Fitting a nanobody to a bacterial ferredoxin

The surface our nanobody covers is made of two helices and the loops nearby, where exposed isoleucines lie among charged and polar side chains. It belongs to a bacterial ferredoxin. The structures and all the effects on binding that follow come from prediction, with nothing measured at the bench.

Here is the target: MTEPIYQKHVFICVNVREGKISCKGMELVEEMKRILNEKGIGKEIRVNKSGCLGQCALGPMIVVYPEGIWYSKVSIKDIEVIVNEHLIGGHPVERLRIR

And here is the starting nanobody: EVQLQASGGGLVQAGGSLRLSCAASGRSYSIIATAWFRQAPGKEREFVTAIAWLNGKTSYTDSVKGRFTISRDNAKNTVYLEMNSLKPEDTAVYYCATSKSYDGKHLPSEDFYDYWGQGTQVTVSS

Structure prediction before any mutation:
């Protein structure tokens, strides 16, 4: 078995800081899962809840592998754009990209 | 939002080969599944083969297995159908179609596909 289990892994920071300021990360996870399931590709792209990715000041953060693309200050409205243009289309969303 | 250009058809003798192309213009997120269907004169359109965009998984109707190969070129947003060992019963208009979603159970169903090309004629003489 040499085939990858998933074509891509998405890691979304759901870190909860003191004062409970990180609740938007969970909404991003759920929205991305909803869209992927609607498109029938949830088995190809894994959405992972992540703790701190080391860049919480730039949150909400999303990282996509295998490419190693980092997105910052992601809003719920950005999720469909990331899915369509990057995860399916192969073109990172440059306005959100920090690395 | 997606336009499909099917090409590569023509007249060929039995036993010959042809390569069809289905080029998609527009955004690739509308081509999560791509299929070829064919329609012979007086017959209903039938499923031939499909390919999944993300993982390249293929499906074939039994009558073409071993003779036809579907493939994709990610850089060109193009799907190919390599047809070998052609028979007169392969004569048909070949249509490519794409779906904005993937569902392996429904790949043979015409209603599953959102966008259709104009078709290209394949004629196999005996």
């Amino acid at each position: 078995m040499t085939e990858p289990i998933y074509q891509k892994h998405v890691f979304i920071c759901v870190n909860v800081r003191e004062g409970k300021i990180s609740c938007k990360g969970m909404e991003l996870v759920e929205e991305m899962k909803r869209i992927l399931n609607e498109k029938g590709i949830g088995k190809e792209i894994r959405v992972n809840k992540s703790g701190c990715l080391g860049q919480c000041a730039l949150g909400p953060m999303i990282v996509v592998y295998p490419e190693g693309i980092w997105y910052s200050k992601v809003s719920i409205k950005d999720i469909e754009v990331i899915v369509n243009e990057h995860l399916i289309g192969g073109h990172p969303v440059e306005r959100l990209r920090i690395r | 939002e997606v336009q499909l250009q099917a090409s590569g058809g023509g007249l060929v003798q039995a036993g010959g080969s042809l390569r069809l192309s289905c080029a998609a213009s527009g955004r690739s997120y509308s081509i999560i599944a791509t299929a070829w269907f064919r329609q012979a004169p007086g017959k209903e359109r039938e499923f031939v083969t499909a390919i999944a965009w993300l993982n390249g998984k293929t499906s074939y109707t039994d009558s073409v297995k071993g003779r036809f190969t579907i493939s994709r070129d990610n850089a060109k947003n193009t799907v190919y159908l390599e047809m070998n060992s052609l028979k007169p019963e392969d004569t048909a208009v070949y249509y490519c179609a794409t779906s904005k979603s993937y569902d392996g159970k429904h790949l043979p169903s015409e209603d599953f596909y959102d966008y259709w090309g104009q078709g290209t004629q394949v004629t196999v003489s005996s």

We number sequentially along each chain, without an antibody numbering scheme. At the outset, the binder's CDR1 rests Y29 against target N84 and I88, and I32 against target K39, I41 and I88. In CDR2, L54 lies on target I41 and E44, while N55 meets target Q7 and hydrogen-bonds to E44. In CDR3, S101 leans on target K39, and Y102 makes a main-chain hydrogen bond with that lysine's backbone. Each mutant is built on, and compared with, the best design so far, which we call the baseline.

We begin with Y29D, W53A and L54V, and predicted affinity decreases. The model cannot place this mutant reliably, so we have only the old contacts to reason from. Aspartate lacks the ring that covered target N84 and I88, and valine has less reach toward target I41 and E44. W53 had no stable contact to lose.

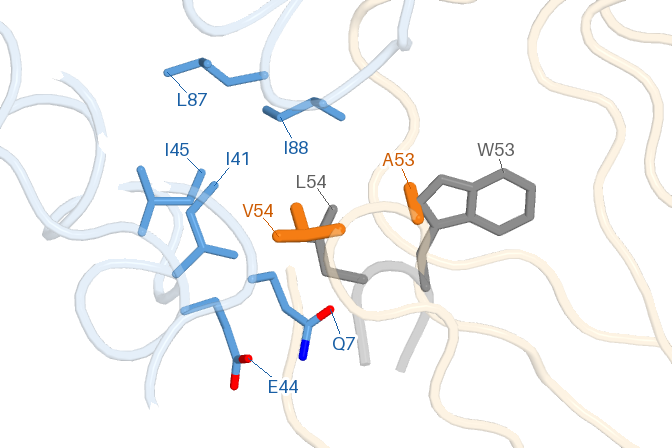
L54V and W53A near target I41, E44 and I88, with old side chains in gray, new ones in orange and target residues in blue. In every panel, a dashed line is a polar contact in that particular model; a bond that most other predictions lack is treated as absent in the text.

Next come N55R and S101R, and the mutant is predicted to bind worse. N55 had a hydrogen bond to target E44, and S101 sat against target K39. Arginine seems a natural partner for the glutamate and a less obvious one for the lysine, but no dependable complex emerges to show what either does.

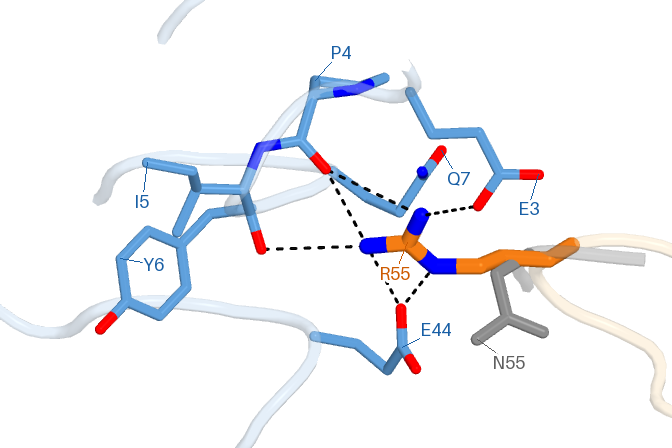
N55R with target E3, Q7 and E44.

Pairing Y29E with S101R also lowers predicted affinity. A flexible acid replaces the ring on target N84 and I88, and a positive charge arrives beside target K39. Either could be costly, and with the binding position uncertain we cannot separate them.

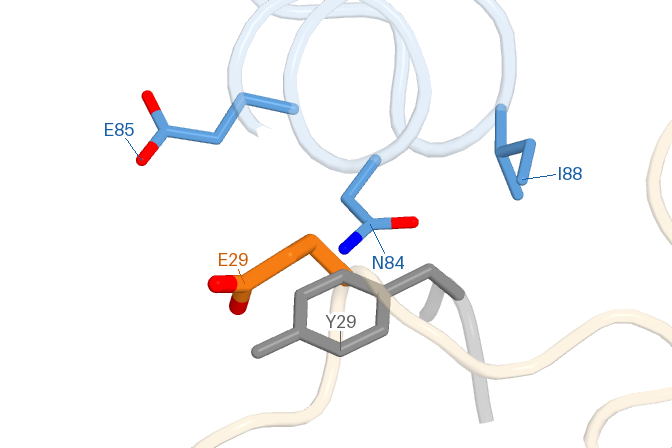
Y29E beside target N84, E85 and I88.

With S28G, L54I and S101D, predicted affinity decreases. S28 only grazed target I88 and G89, and glycine may loosen its loop. Isoleucine branches closer to the backbone than leucine, which might spoil the fit on target I41 and E44. Aspartate could in principle complement target K39, but the model finds no convincing arrangement.

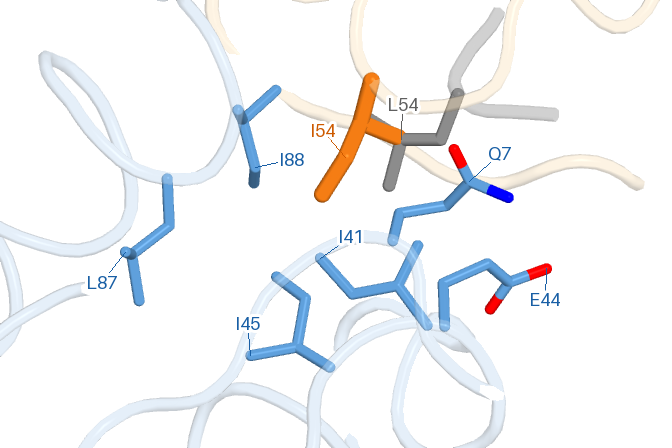
L54I near target I41, E44 and I45.

The mutant carrying R27H, Y29R and I32D is predicted to bind worse. R27 had no lasting contact, whereas Y29 and I32 both covered target I88, and both now become charged. The complex is unresolved, though an aspartate against target I41 and I88 is a plausible liability, since burying a charge is expensive.

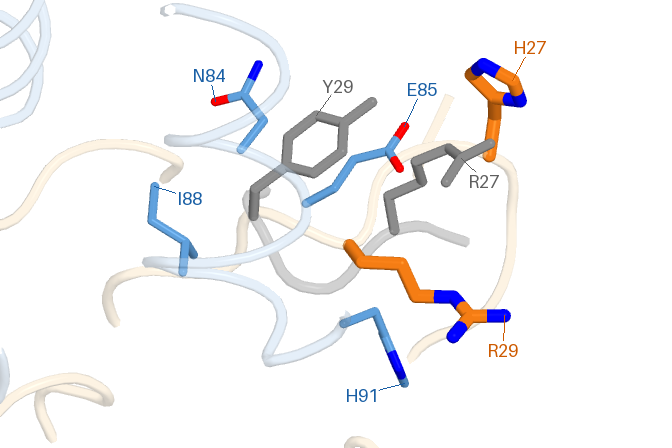
Y29R and R27H, overlaid on the earlier design's pose, near target N84, E85, I88 and H91.

Now Y29E goes with N55R, and predicted affinity falls. This alters both the tyrosine on target N84 and I88 and the asparagine bonded to target E44, and no trustworthy placement results. The starting design remains our baseline.

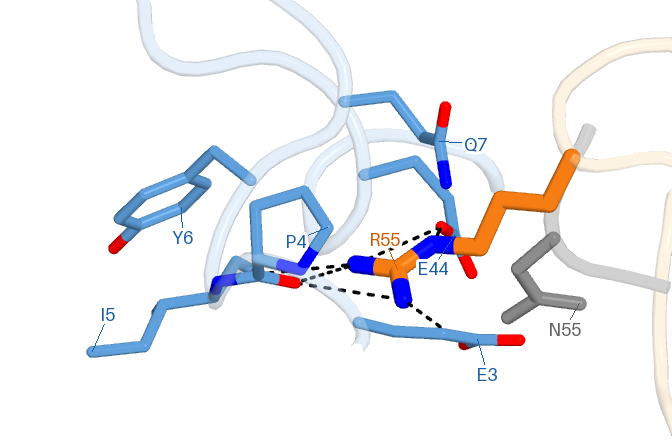
N55R beside target E44 and the stretch from E3 to Q7.

When S30L, N55R and S101R are combined, predicted affinity increases, and this mutant becomes the baseline. Where asparagine reached target Q7 and E44, R55 keeps that packing, forms salt bridges with target E3 and E44, and hydrogen-bonds to the backbone of target P4 and I5. Arginine suits such a site because its long chain ends in a broad, positive group that can donate hydrogen bonds in several directions. R101 lies against target K39, presumably through its hydrocarbon stem, and the binder's W53 now meets target I88.

Recall that the same two arginines lost on their own. The difference is S30L, yet neither serine nor leucine holds a stable target contact here. Leucine may help shape CDR1, but the contacts do not explain its effect.

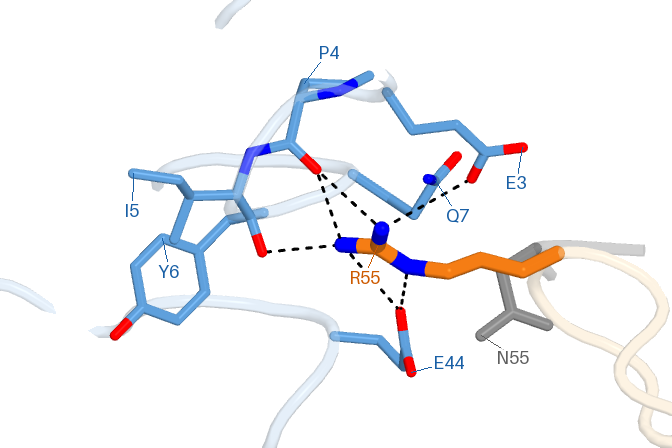
N55R with target E3, P4, I5, Q7 and E44.

On this background we try Y29E with A33L, and the mutant is predicted to bind better, so both replacements stay. E29 keeps the tyrosine's contact with target N84 and gives up I88, while the binder's I32 picks up packing on target I41. Position 33 makes no persistent contact before or after, so any contribution is probably indirect. Y29E appeared in two earlier losses, which suggests that its value depends on the rest of the binder.

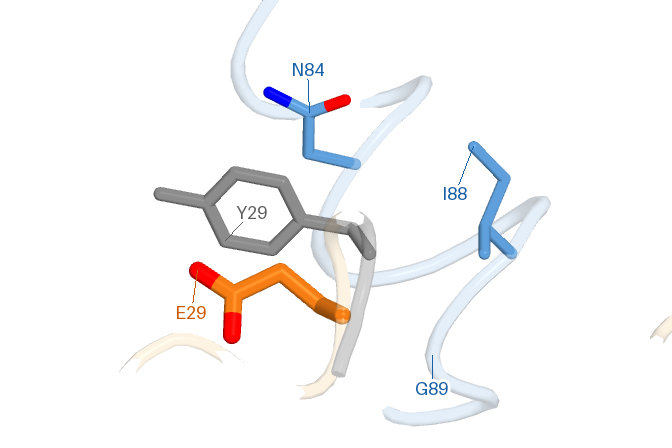
Y29E near target N84, I88 and G89.

With L54F and K100I, predicted affinity is essentially unchanged, and we keep the baseline. Phenylalanine covers target I41 and E44 as leucine did, and position 100 only brushes target K39 with either side chain. There seems to be room for a ring at 54, with no evident reward.

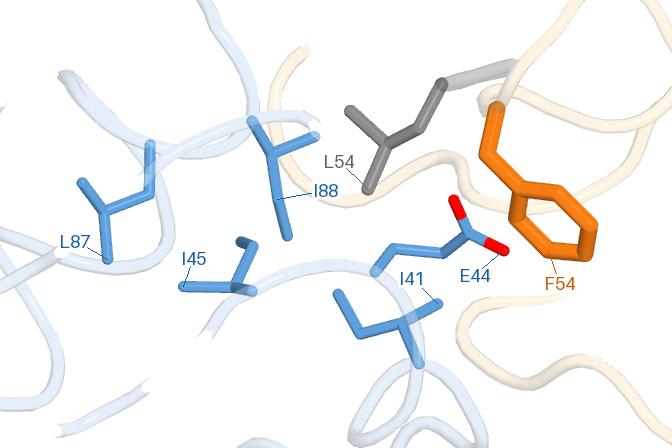
L54F beside target I41, E44 and I45.

R55K with R101M brings a large decrease in predicted affinity, and the model loses track of the complex. Lysine keeps the charge, but its single amino group probably cannot span target E3, E44 and the backbone of P4 and I5 as arginine does. Methionine also changes the side chain on target K39, so the blame may be shared.

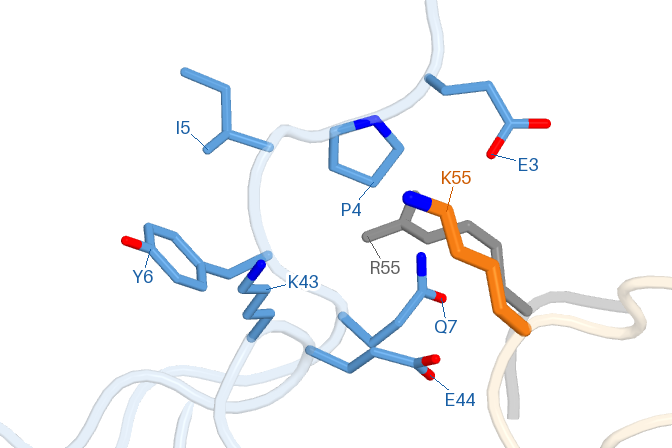
R55K with target E3, P4, I5 and E44.

The next mutant, L54V with R55N, is predicted to bind far worse. Returning to asparagine removes the charge behind the salt bridges to target E3 and E44, while valine shortens the side chain on target I41. Asparagine and leucine together did support a complex at the start, but this mutant has no reliable one.

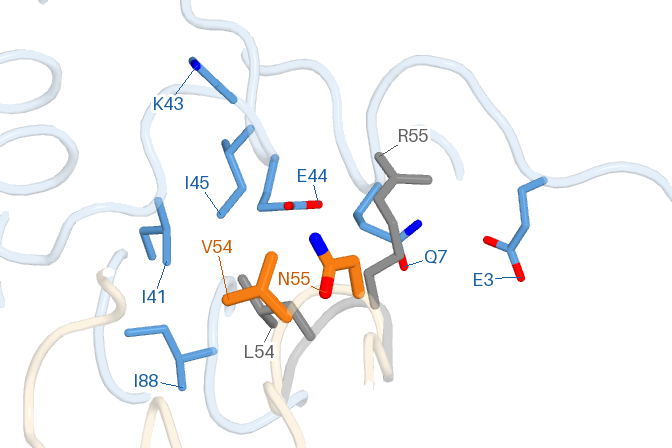
R55N and L54V, overlaid on the earlier design's pose, near target E3, Q7, I41 and E44.

For L30R, L54I and Y102L, predicted affinity drops sharply, leaving no clear binding position. In the baseline, L30 now lightly touches target K39 and N84, so arginine could bring like charges together. Isoleucine reshapes the contact with target I41 and E44. Y102 bonds to target K39 through its backbone, which leucine retains, though the ring may help position it.

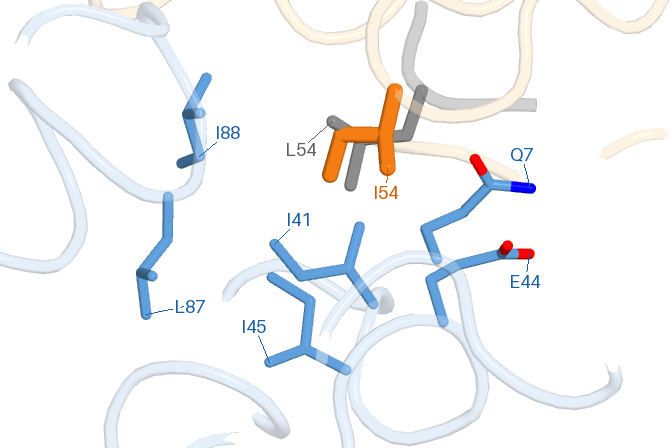
L54I with target Q7, I41, E44 and I45.

Combining L30M, R55V and Y102W gives a mutant predicted to bind much worse, again without a credible placement. The likeliest cause is valine, which can offer neither salt bridges to target E3 and E44 nor side-chain hydrogen bonds to P4 and I5. Still, the other replacements alter the binder's light touch on target K39 and N84 and the residue bonded to K39's backbone.

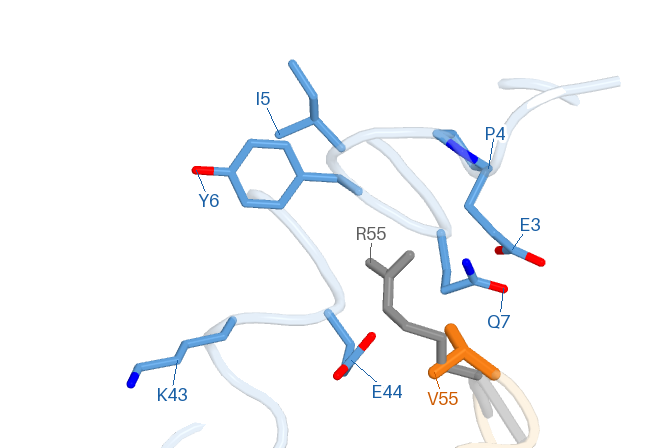
R55V, overlaid on the earlier design's pose, near target E3, P4, I5 and E44.

I32D and R101Y together decrease predicted affinity greatly. Aspartate again puts a charge where isoleucine met the greasy target I41 and I88, and tyrosine sets a rigid ring where arginine lay along target K39. With no settled complex, both remain suspects.

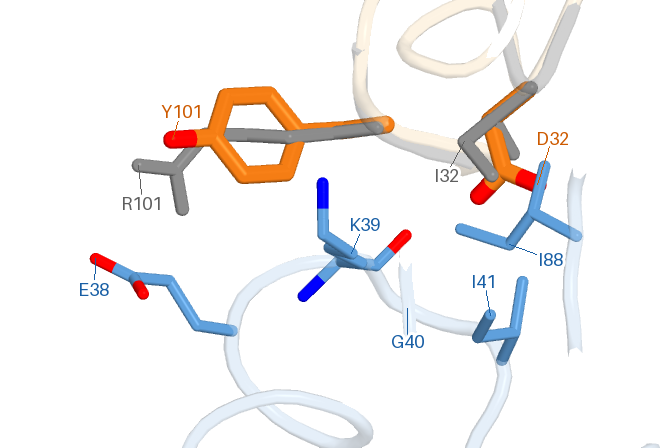
R101Y and I32D, overlaid on the earlier design's pose, near target K39, I41 and I88.

When I31L accompanies R101Y, the mutant is predicted to bind far worse, and its position is again uncertain. I31 only skimmed target I88, and leucine is a mild change. That points toward the tyrosine beside target K39, although I31 could matter to the shape of CDR1.

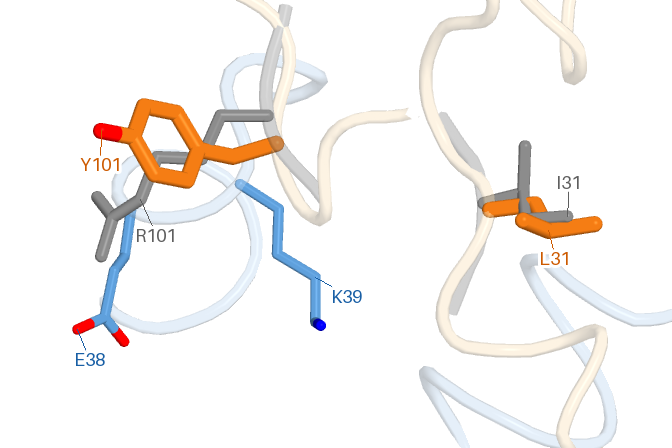
R101Y beside target E38 and K39.

With I32V and W53A, predicted affinity increases greatly, and we adopt both. Isoleucine sat firmly on target I41 and I88, whereas valine makes only glancing contact with them and with K39. W53 has no stable contact in this baseline, and neither does alanine. The gains appear elsewhere, as the binder's E29 reaches target E85 and L30 settles onto target N84. Trimming bulk may let CDR1 seat better against that helix, though we cannot credit either replacement alone, and W53A was also part of our first loss.

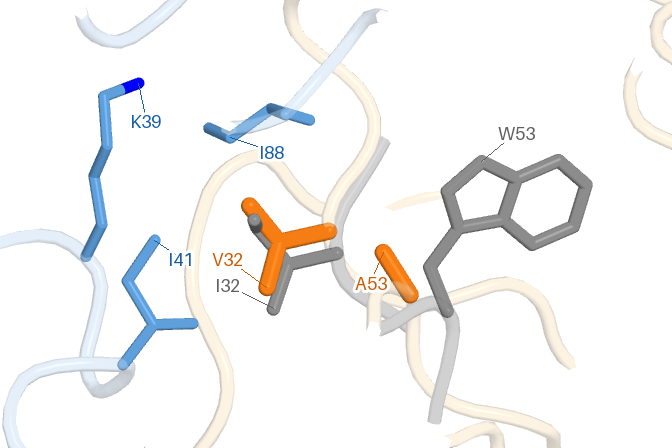
I32V and W53A near target K39, I41 and I88.

That mutant is the best overall, carrying Y29E, S30L, I32V, A33L, W53A, N55R and S101R. It is predicted to bind far better than the starting design, with moderate confidence in the modelled interface.

Its sequence is: EVQLQASGGGLVQAGGSLRLSCAASGRSELIVLTAWFRQAPGKEREFVTAIAALRGKTSYTDSVKGRFTISRDNAKNTVYLEMNSLKPEDTAVYYCATSKRYDGKHLPSEDFYDYWGQGTQVTVSS

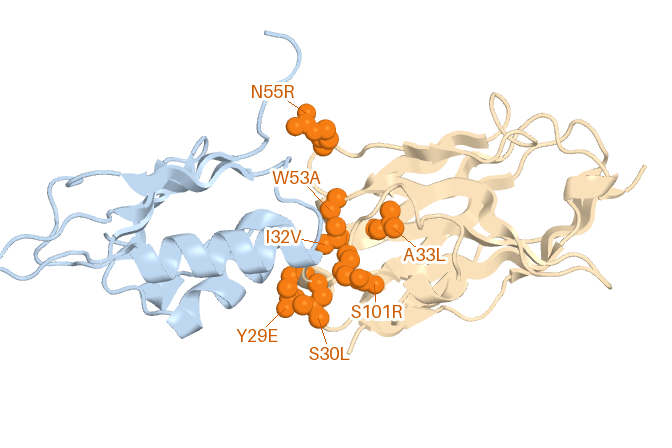
The whole final complex, with the target in pale blue, the binder in pale orange and side chains that differ from the start as orange spheres.

So what does this target want from a binder? The predictions favor arginine at 55, joining target E3 and E44 to the backbone of P4 and I5. Beside it they favor leucine at 54, on target I41, E44 and I45, with phenylalanine apparently tolerated. At target K39, they favor arginine at 101 and the backbone hydrogen bond from Y102. In CDR1, they favor glutamate at 29 against target N84 and E85, and leucine at 30 against N84, together with a small hydrophobic residue at 32, leucine at 33 and alanine at 53.

The choices to avoid are aspartate at 32, valine or isoleucine at 54, tyrosine at 101, and giving up R55 once it is established. Each appears only in mutants predicted to bind worse, though always alongside other replacements. And the predictions favor combinations, since several replacements that lose in one setting belong to the best design in another.